The target is the head completion protein.

Target sequence: MYIGTFVRDSLKEEADGFKYWISKNENGEDFYELRNAKKERYVVITNPDNDVVCGIDEEGRFSFHKPYKVYFVDDIPNYVELDRFTYDGNSFEKFINVEVWKYNMNLEIKEEMMESFMLGEPRPDLVEKRKAVEAYTGDGKNPPLPFKSKYMQ

Starting minibinder sequence: MPFFVDAVESEDGEFQYLDSKKERVRLTGIERYDLSDDSVAYIAKDEKGKEYIAIYDKEDEALEEYPARYFPYAKRVIKERYGFDLKLR

Computed backbone of the complex, before any changes:
Amino acid sequence: MYIGTFVRDSLKEEADGFKYWISKNENGEDFYELRNAKKERYVVITNPDNDVVCGIDEEGRFSFHKPYKVYFVDDIPNYVELDRFTYDGNSFEKFINVEVWKYNMNLEIKEEMMESFMLGEPRPDLVEKRKAVEAYTGDGKNPPLPFKSKYMQ
Amino acid sequence: MPFFVDAVESEDGEFQYLDSKKERVRLTGIERYDLSDDSVAYIAKDEKGKEYIAIYDKEDEALEEYPARYFPYAKRVIKERYGFDLKLR
């Protein structure tokens, strides 16, 4: 269940000097009050810019030093990993790090180009493949990657 | 999977925050390692004696917390980000 996008609101000090951050969503609702009112097992946070899962915790111990979207969920598939998935409130989808993909594709293409030079075989398809890798501006899912890297799972 | 905890540094090397159940947590730095102008690593313990590697960013006022099972990973993070070899006993 989507709970809101949270930011730090204020620093609270108790009578005995104990201090902690108060964080609130866009409706002014307190994170700790909402967490205590809800029974879902997990707190999931995502980066608001790209919905990448940045945190999963049963305790909900997250810093809101930057804005994060917050979800309370009961079930998380055991294959879900931080920085490897997006979450939109309904499903976890694999997130592909496009910069890592481009790096690996360039290595693969370089290896094939070196082989083609050793064999004296022109490979204009590798030139086109490199152009397509360089021109790719998606997020790895939309549009889909034009090639799979053998160095990535 | 600890990354960032909204901790308050109550005094040098002492950190406090509330967990999701609004229970007070206090981490006490046992060993300190200056990583950069804005970042400090600690070997820390909570009130139950559990050990952590904690990385505190003074600018963001945010604490990265790594429990014992993640110490090899935390050592690699510190080495890669700051060039510092954290030695554990």

Nothing here was measured experimentally; all structures and binding effects are computational predictions.

## Mutant 1: D6N and A7F

With D6N and A7F, the binder was predicted to hold the target about as tightly as the starting design. Binder D6 had formed a salt bridge with target R8 and hydrogen bonds with S63 and the F64 backbone. Neutral N6 traded these for hydrogen bonds to target Y32 and the W21 backbone, while the backbone of F7 also bonded to W21. Gains may have balanced losses, and the starting design remained the running best.

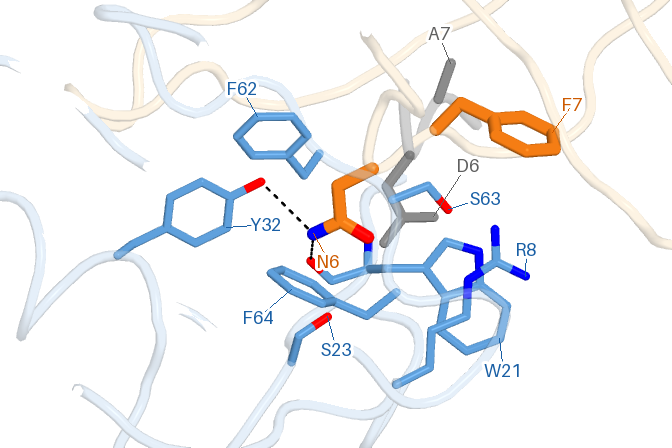
D6N and A7F near target R8, W21, Y32 and S63, with old side chains gray, new ones orange and target residues blue. In every panel, a dashed line is a polar contact in that particular model; the text follows the consensus of the predictions, so the two can differ.

## Mutant 2: E9N and D60E

The computed verdict on E9N with D60E was stabilizing for binding. In a binder loop, E9 had made no lasting contact, whereas N9 lay against target F18 and K19 and hydrogen-bonded to the K19 backbone. Binder E60 kept the contacts D60 had with target R8 and H65. The contacts suggest a role for N9, though neither mutation was tested alone. Both were carried forward in the new running best.

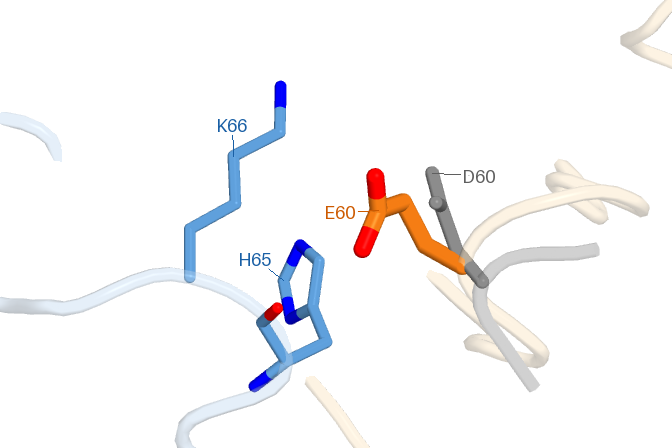
D60E beside target H65 and K66.

## Mutant 3: R24Y

R24Y greatly weakened predicted binding and was dropped. On the binder's third strand, R24 had formed salt bridges with target E14 and D16 while resting against F18. The mutant could not be placed reliably on the target, probably because tyrosine offers no positive charge to that acidic pair.

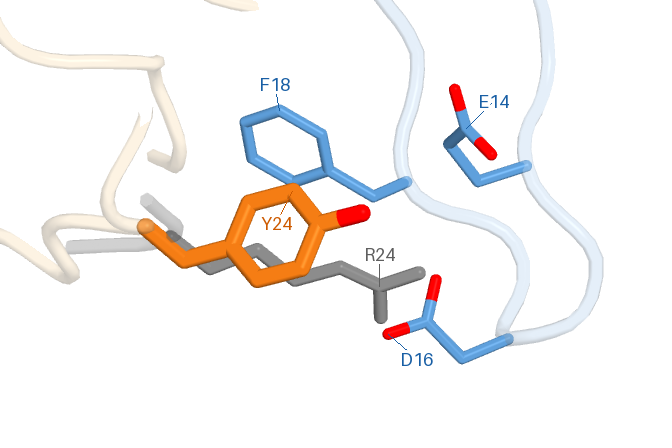
R24Y with target E14, D16 and F18.

## Mutant 4: S20W and R76Q

The mutant carrying S20W and R76Q was modelled as a far worse binder than the running best. Binder loop residue S20 had hydrogen-bonded to target E59 and, through its backbone, to R35. In the binder's helix, R76 had paired with target E81. No dependable complex emerged. Tryptophan may have crowded the loop, or the lost charge may have mattered, but the effects could not be separated.

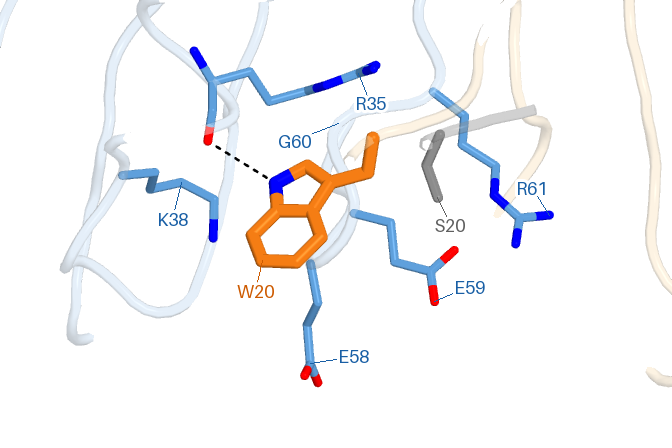
S20W among target R35, E59, G60 and R61.

## Mutant 5: D6E

D6E pushed predicted binding downward. On the binder's first strand, E6 kept the salt bridge to target R8 and added hydrogen bonds to S23 and the F64 backbone. However, the binder settled differently: its F4 lost a backbone bond to target R61, and its N9 left target F18. The extra methylene probably displaced the binder, so that local gains came at a cost elsewhere.

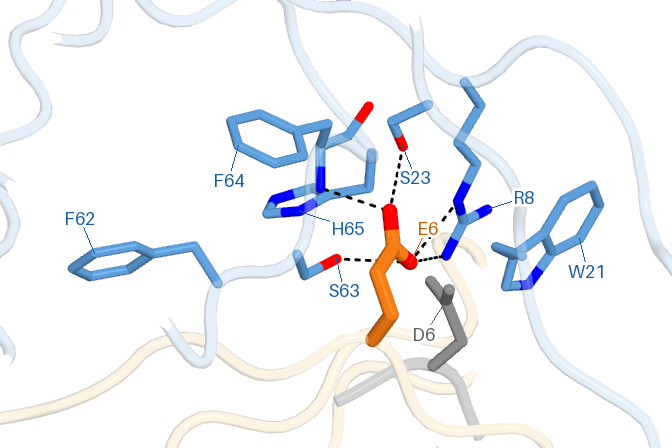
D6E near target R8, W21, S23, S63 and F64.

## Mutant 6: Y73F

With Y73F, the design was expected to bind much like the running best. Binder helix residue Y73 had only grazed target L82, and F73 sat more fully against it. Phenylalanine suits a leucine neighbour, but removing the hydroxyl brought no clear advantage, so Y73 stayed.

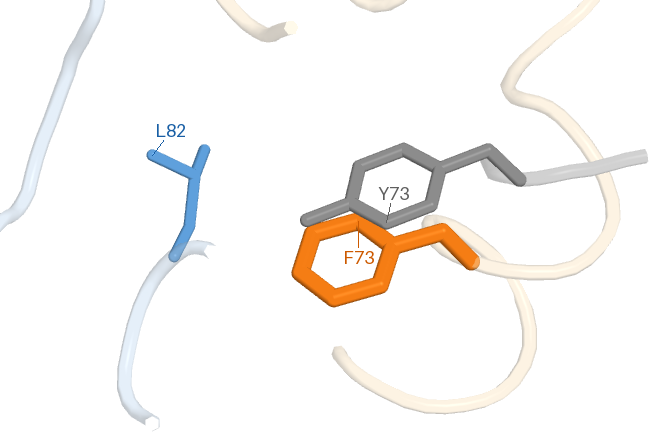
Y73F beside target L82.

## Mutant 7: N9E and K22G

Together, N9E and K22G were predicted to be strongly destabilizing for binding. Binder N9 had engaged target F18 and K19, and binder K22 had leaned on target Y32; the mutant had no trustworthy placement. The starting design had tolerated E9, which casts suspicion on K22G without isolating it. Glycine removes the side chain and could also loosen the binder's third strand.

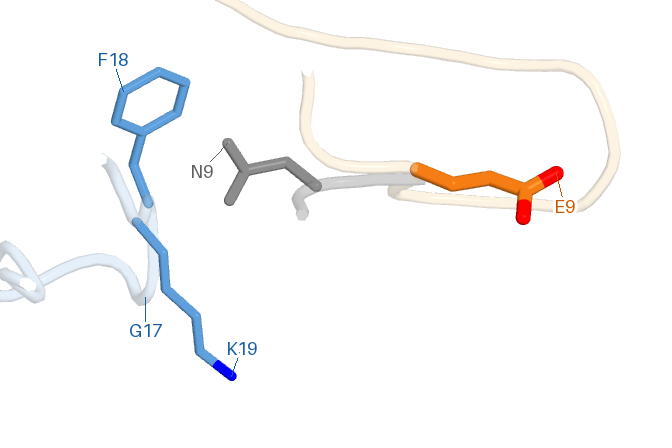
N9E near target G17, F18 and K19, with the mutant laid onto the earlier design's pose.

## Mutant 8: N9T and R24I

N9T with R24I weakened computed binding. Binder T9 failed to maintain the asparagine's contacts. Binder I24 still touched target F18 but could not form salt bridges with E14 and D16. The binder also moved, and its helix lost salt bridges to target E81 and R84. Alongside R24Y, this suggests that hydrophobic contact is insufficient at position 24, although N9T may share the blame.

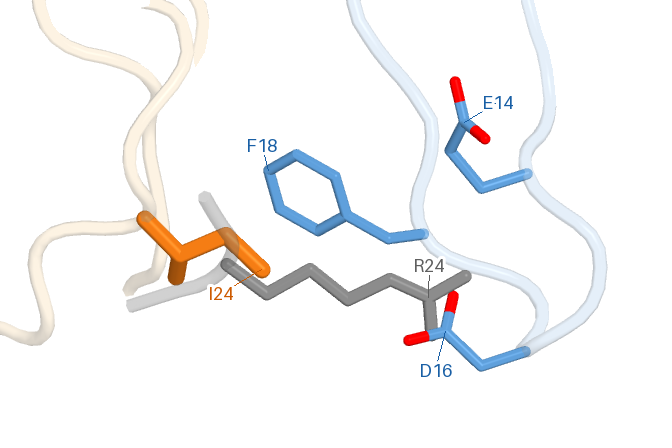
R24I with target E14, D16 and F18.

## Mutant 9: N9Q and E60D

The combination of N9Q and E60D gave a worse predicted binder than the running best. Binder Q9 retained an amide but no stable contact, perhaps because the longer side chain overshot the backbone of target K19. Binder D60 gained a salt bridge with target K66 but lost its backbone hydrogen bond to R8. Binder F4 also lost contact with target R61 and F62.

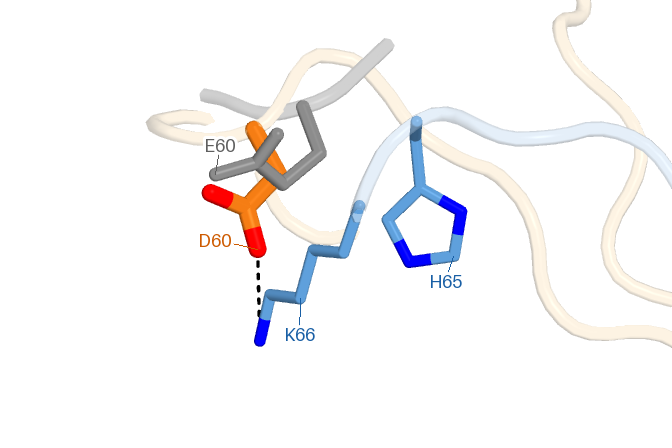
E60D beside target H65 and K66.

## Mutant 10: F3I

F3I moved modelled affinity downward. On the binder's first strand, both F3 and I3 rested against target R61. Farther away, binder S20 lost its backbone bond to target R35 and switched its E59 bond to that residue's backbone. A flat ring may fit along arginine better than a branched chain, though the contacts explain the loss only partly.

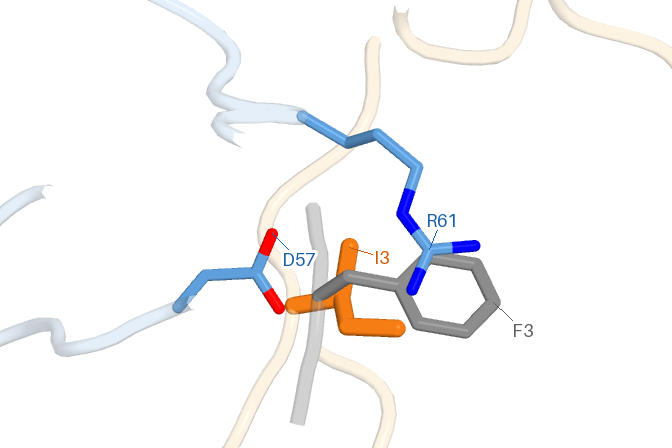
F3I near target D57 and R61.

## Mutant 11: F3D and R76M

With F3D and R76M, the binder was predicted to hold the target more loosely. Binder D3 formed a salt bridge with target R61 but also sat near the negative charge of target D57. Binder M76 gave up the salt bridge to target E81, and binder F4 lost its backbone bond to R61. Repulsion and lost contacts plausibly outweighed the new ion pair.

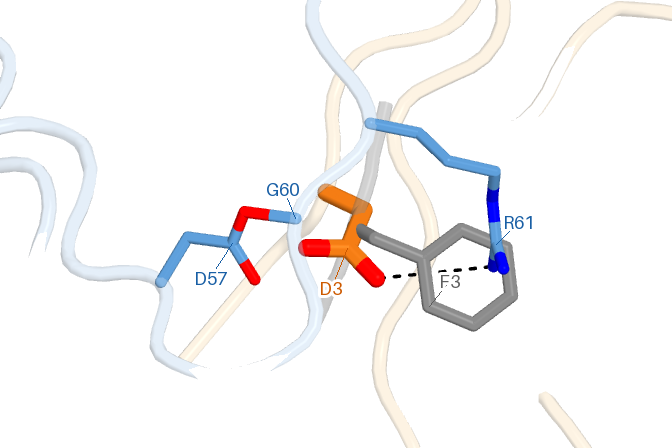
F3D near target D57, G60 and R61.

## Mutant 12: F4M and Y17E

The prediction for F4M with Y17E was a large destabilization of binding. Binder F4 had made backbone hydrogen bonds with target R61 and S63 while nestling against F62 and H65. Binder Y17, on the second strand, had only brushed target F18. No credible bound arrangement was found, leaving the cause uncertain; either mutation might have disturbed the binder's own sheet.

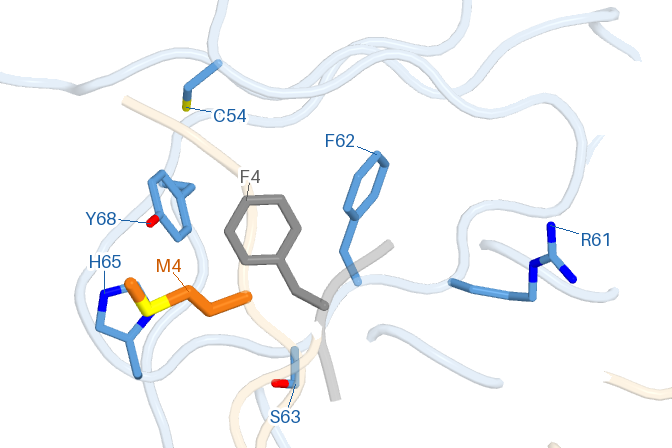
F4M among target R61, F62, S63, H65 and Y68.

## Mutant 13: N9F and Y73I

N9F with Y73I sharply weakened predicted binding. Binder N9 had hydrogen-bonded to the backbone of target K19, which a phenylalanine side chain cannot do, while binder Y73 had scarcely reached target L82. The mutant's position on the target was unresolved. Losing the amide is a plausible cause, but isoleucine might also have unsettled the helix.

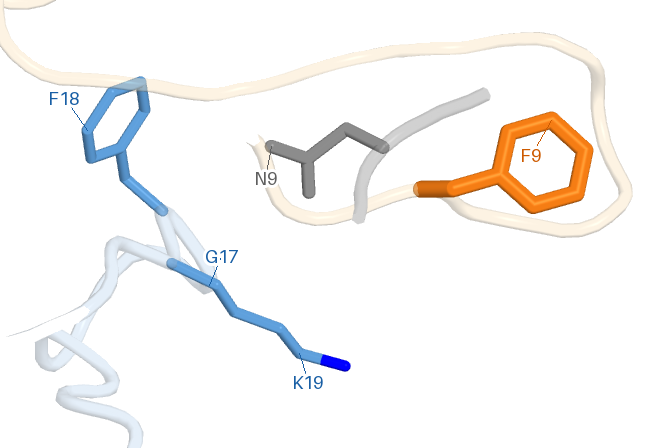
N9F near target G17, F18 and K19.

## Mutant 14: N9L

The N9L mutant was computed to be a far worse binder than the running best, and it yielded no reliable complex. Here binder position 9 changed alone. Leucine is close to asparagine in shape, but its side chain cannot hydrogen-bond to the backbone of target K19. Since E9, T9 and Q9 had each allowed a bound model without that bond, a hydrophobic residue in this loop may carry an additional penalty.

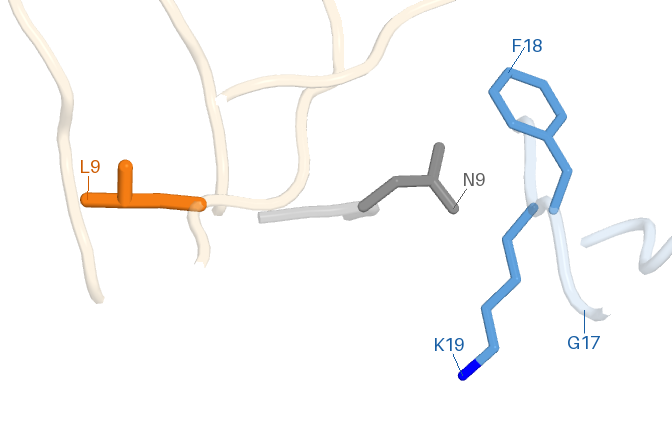
N9L near target G17, F18 and K19, with the mutant laid onto the earlier design's pose.

## Mutant 15: D12P

D12P lowered expected affinity. Neither D12 nor P12, in a binder loop, touched the target consistently. Yet the binder repositioned, separating its N9 from target F18 and its F4 from target R61 and F62, despite new hydrogen bonds elsewhere. Proline restricts the backbone, so it probably acted indirectly by reshaping the loop.

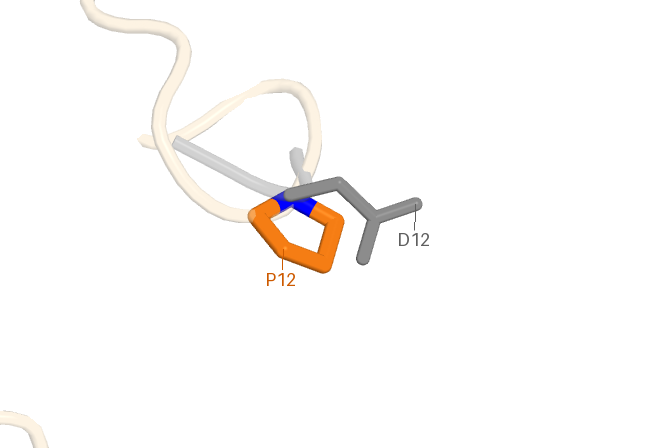
D12P with the old binder laid onto the new pose and no target residue close enough to draw.

## Mutant 16: K79R

With K79R, the binder was predicted to grip the target more tightly. In the binder's helix, K79 had lacked a regular partner, whereas R79 lightly touched target Y103, N104, L107, E111 and Y151. Binder F4 also gained contact with target Y68. Arginine's longer reach and broad tip may have helped, though such faint contacts are a tentative explanation. K79R joined E9N and D60E in the running best.

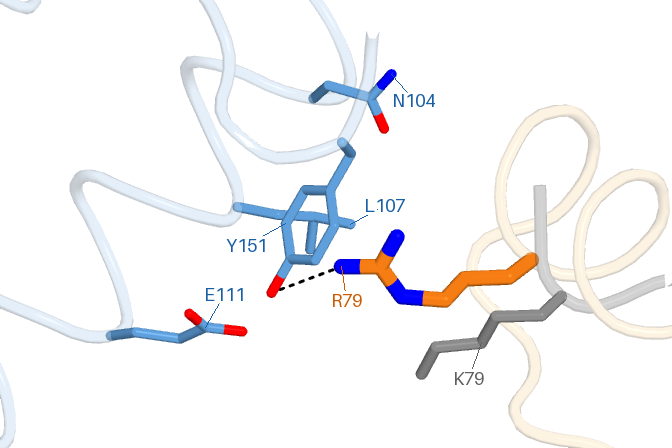
K79R near target N104, L107, E111 and Y151.

## Mutant 17: K22R and E60D

The computed effect of K22R with E60D was roughly neutral for binding. Binder R22 stayed against target Y32 and added a salt bridge to D30. Binder D60 this time preserved the contacts with target R8 and H65. The extra salt bridge brought no evident gain, perhaps because surface charges are already well satisfied by water. Neither mutation was kept.

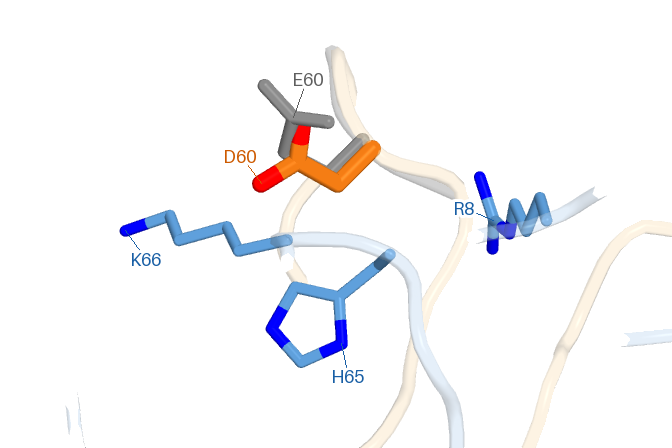
E60D with target R8, H65 and K66.

## Mutant 18: F4S and A62V

F4S with A62V improved predicted binding. Binder F4 had touched target I45, F62, H65 and Y68 and paired with the backbones of R61 and S63. S4 gave up the ring contacts, paired with the backbones of R61 and F62, and used its hydroxyl to reach the S63 backbone. On the binder's sixth strand, V62 met target H65 as A62 had.

Closer strand pairing or valine's added bulk may have outweighed the losses, which included the salt bridge from binder R76 to target E81. Neither mutation can be credited alone, and both were kept.

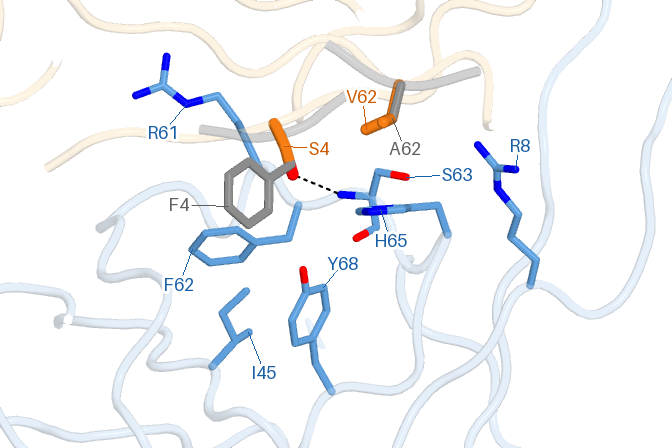
F4S and A62V among target I45, R61, F62, S63, H65 and Y68.

## The resulting design

Mutant 18 was the overall best, carrying F4S, E9N, D60E, A62V and K79R. It was predicted to bind far better than the starting design, with a confidently modelled interface.

Final sequence: MPFSVDAVNSEDGEFQYLDSKKERVRLTGIERYDLSDDSVAYIAKDEKGKEYIAIYDKEEEVLEEYPARYFPYAKRVIRERYGFDLKLR

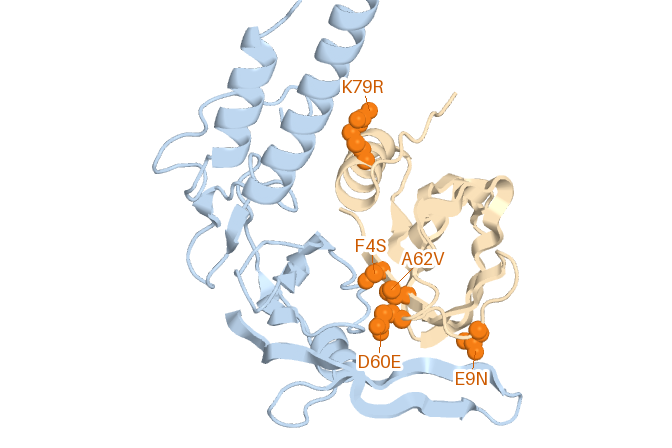
The whole final complex, with the target pale blue, the binder pale orange and side chains that differ from the start as orange spheres.

## What this target wants from a binder

The predictions favor a first binder strand that pairs with the target backbone from R61 to S63. Phenylalanine suited binder position 3 beside target R61, and serine served at position 4 when accompanied by V62 against target H65. At binder position 6, a short polar side chain fitted best: aspartate reached target R8 and S63, and asparagine was tolerated alongside A7F.

Around target F18, they favor asparagine at binder position 9 for the K19 backbone and arginine at position 24 for the acidic E14 and D16. Arginine was also preferred to lysine at binder position 79. Supporting contacts came from binder L18 against target F18 and Y20, a small polar S20 by target R35 and E59, a long basic residue at 22 over target Y32, and the backbone at 60 and 61 bonding to target R8.

The predictions argue against hydrophobic residues at binder position 9, loss of the positive charge at 24, isoleucine at 3, the longer glutamate at 6 and proline at 12. Mutations such as S20W, K22G, F3D and F4M appeared only in unfavorable pairs, so the evidence against each is weaker. A new local contact is best judged by whether the rest of the modelled interface survives it.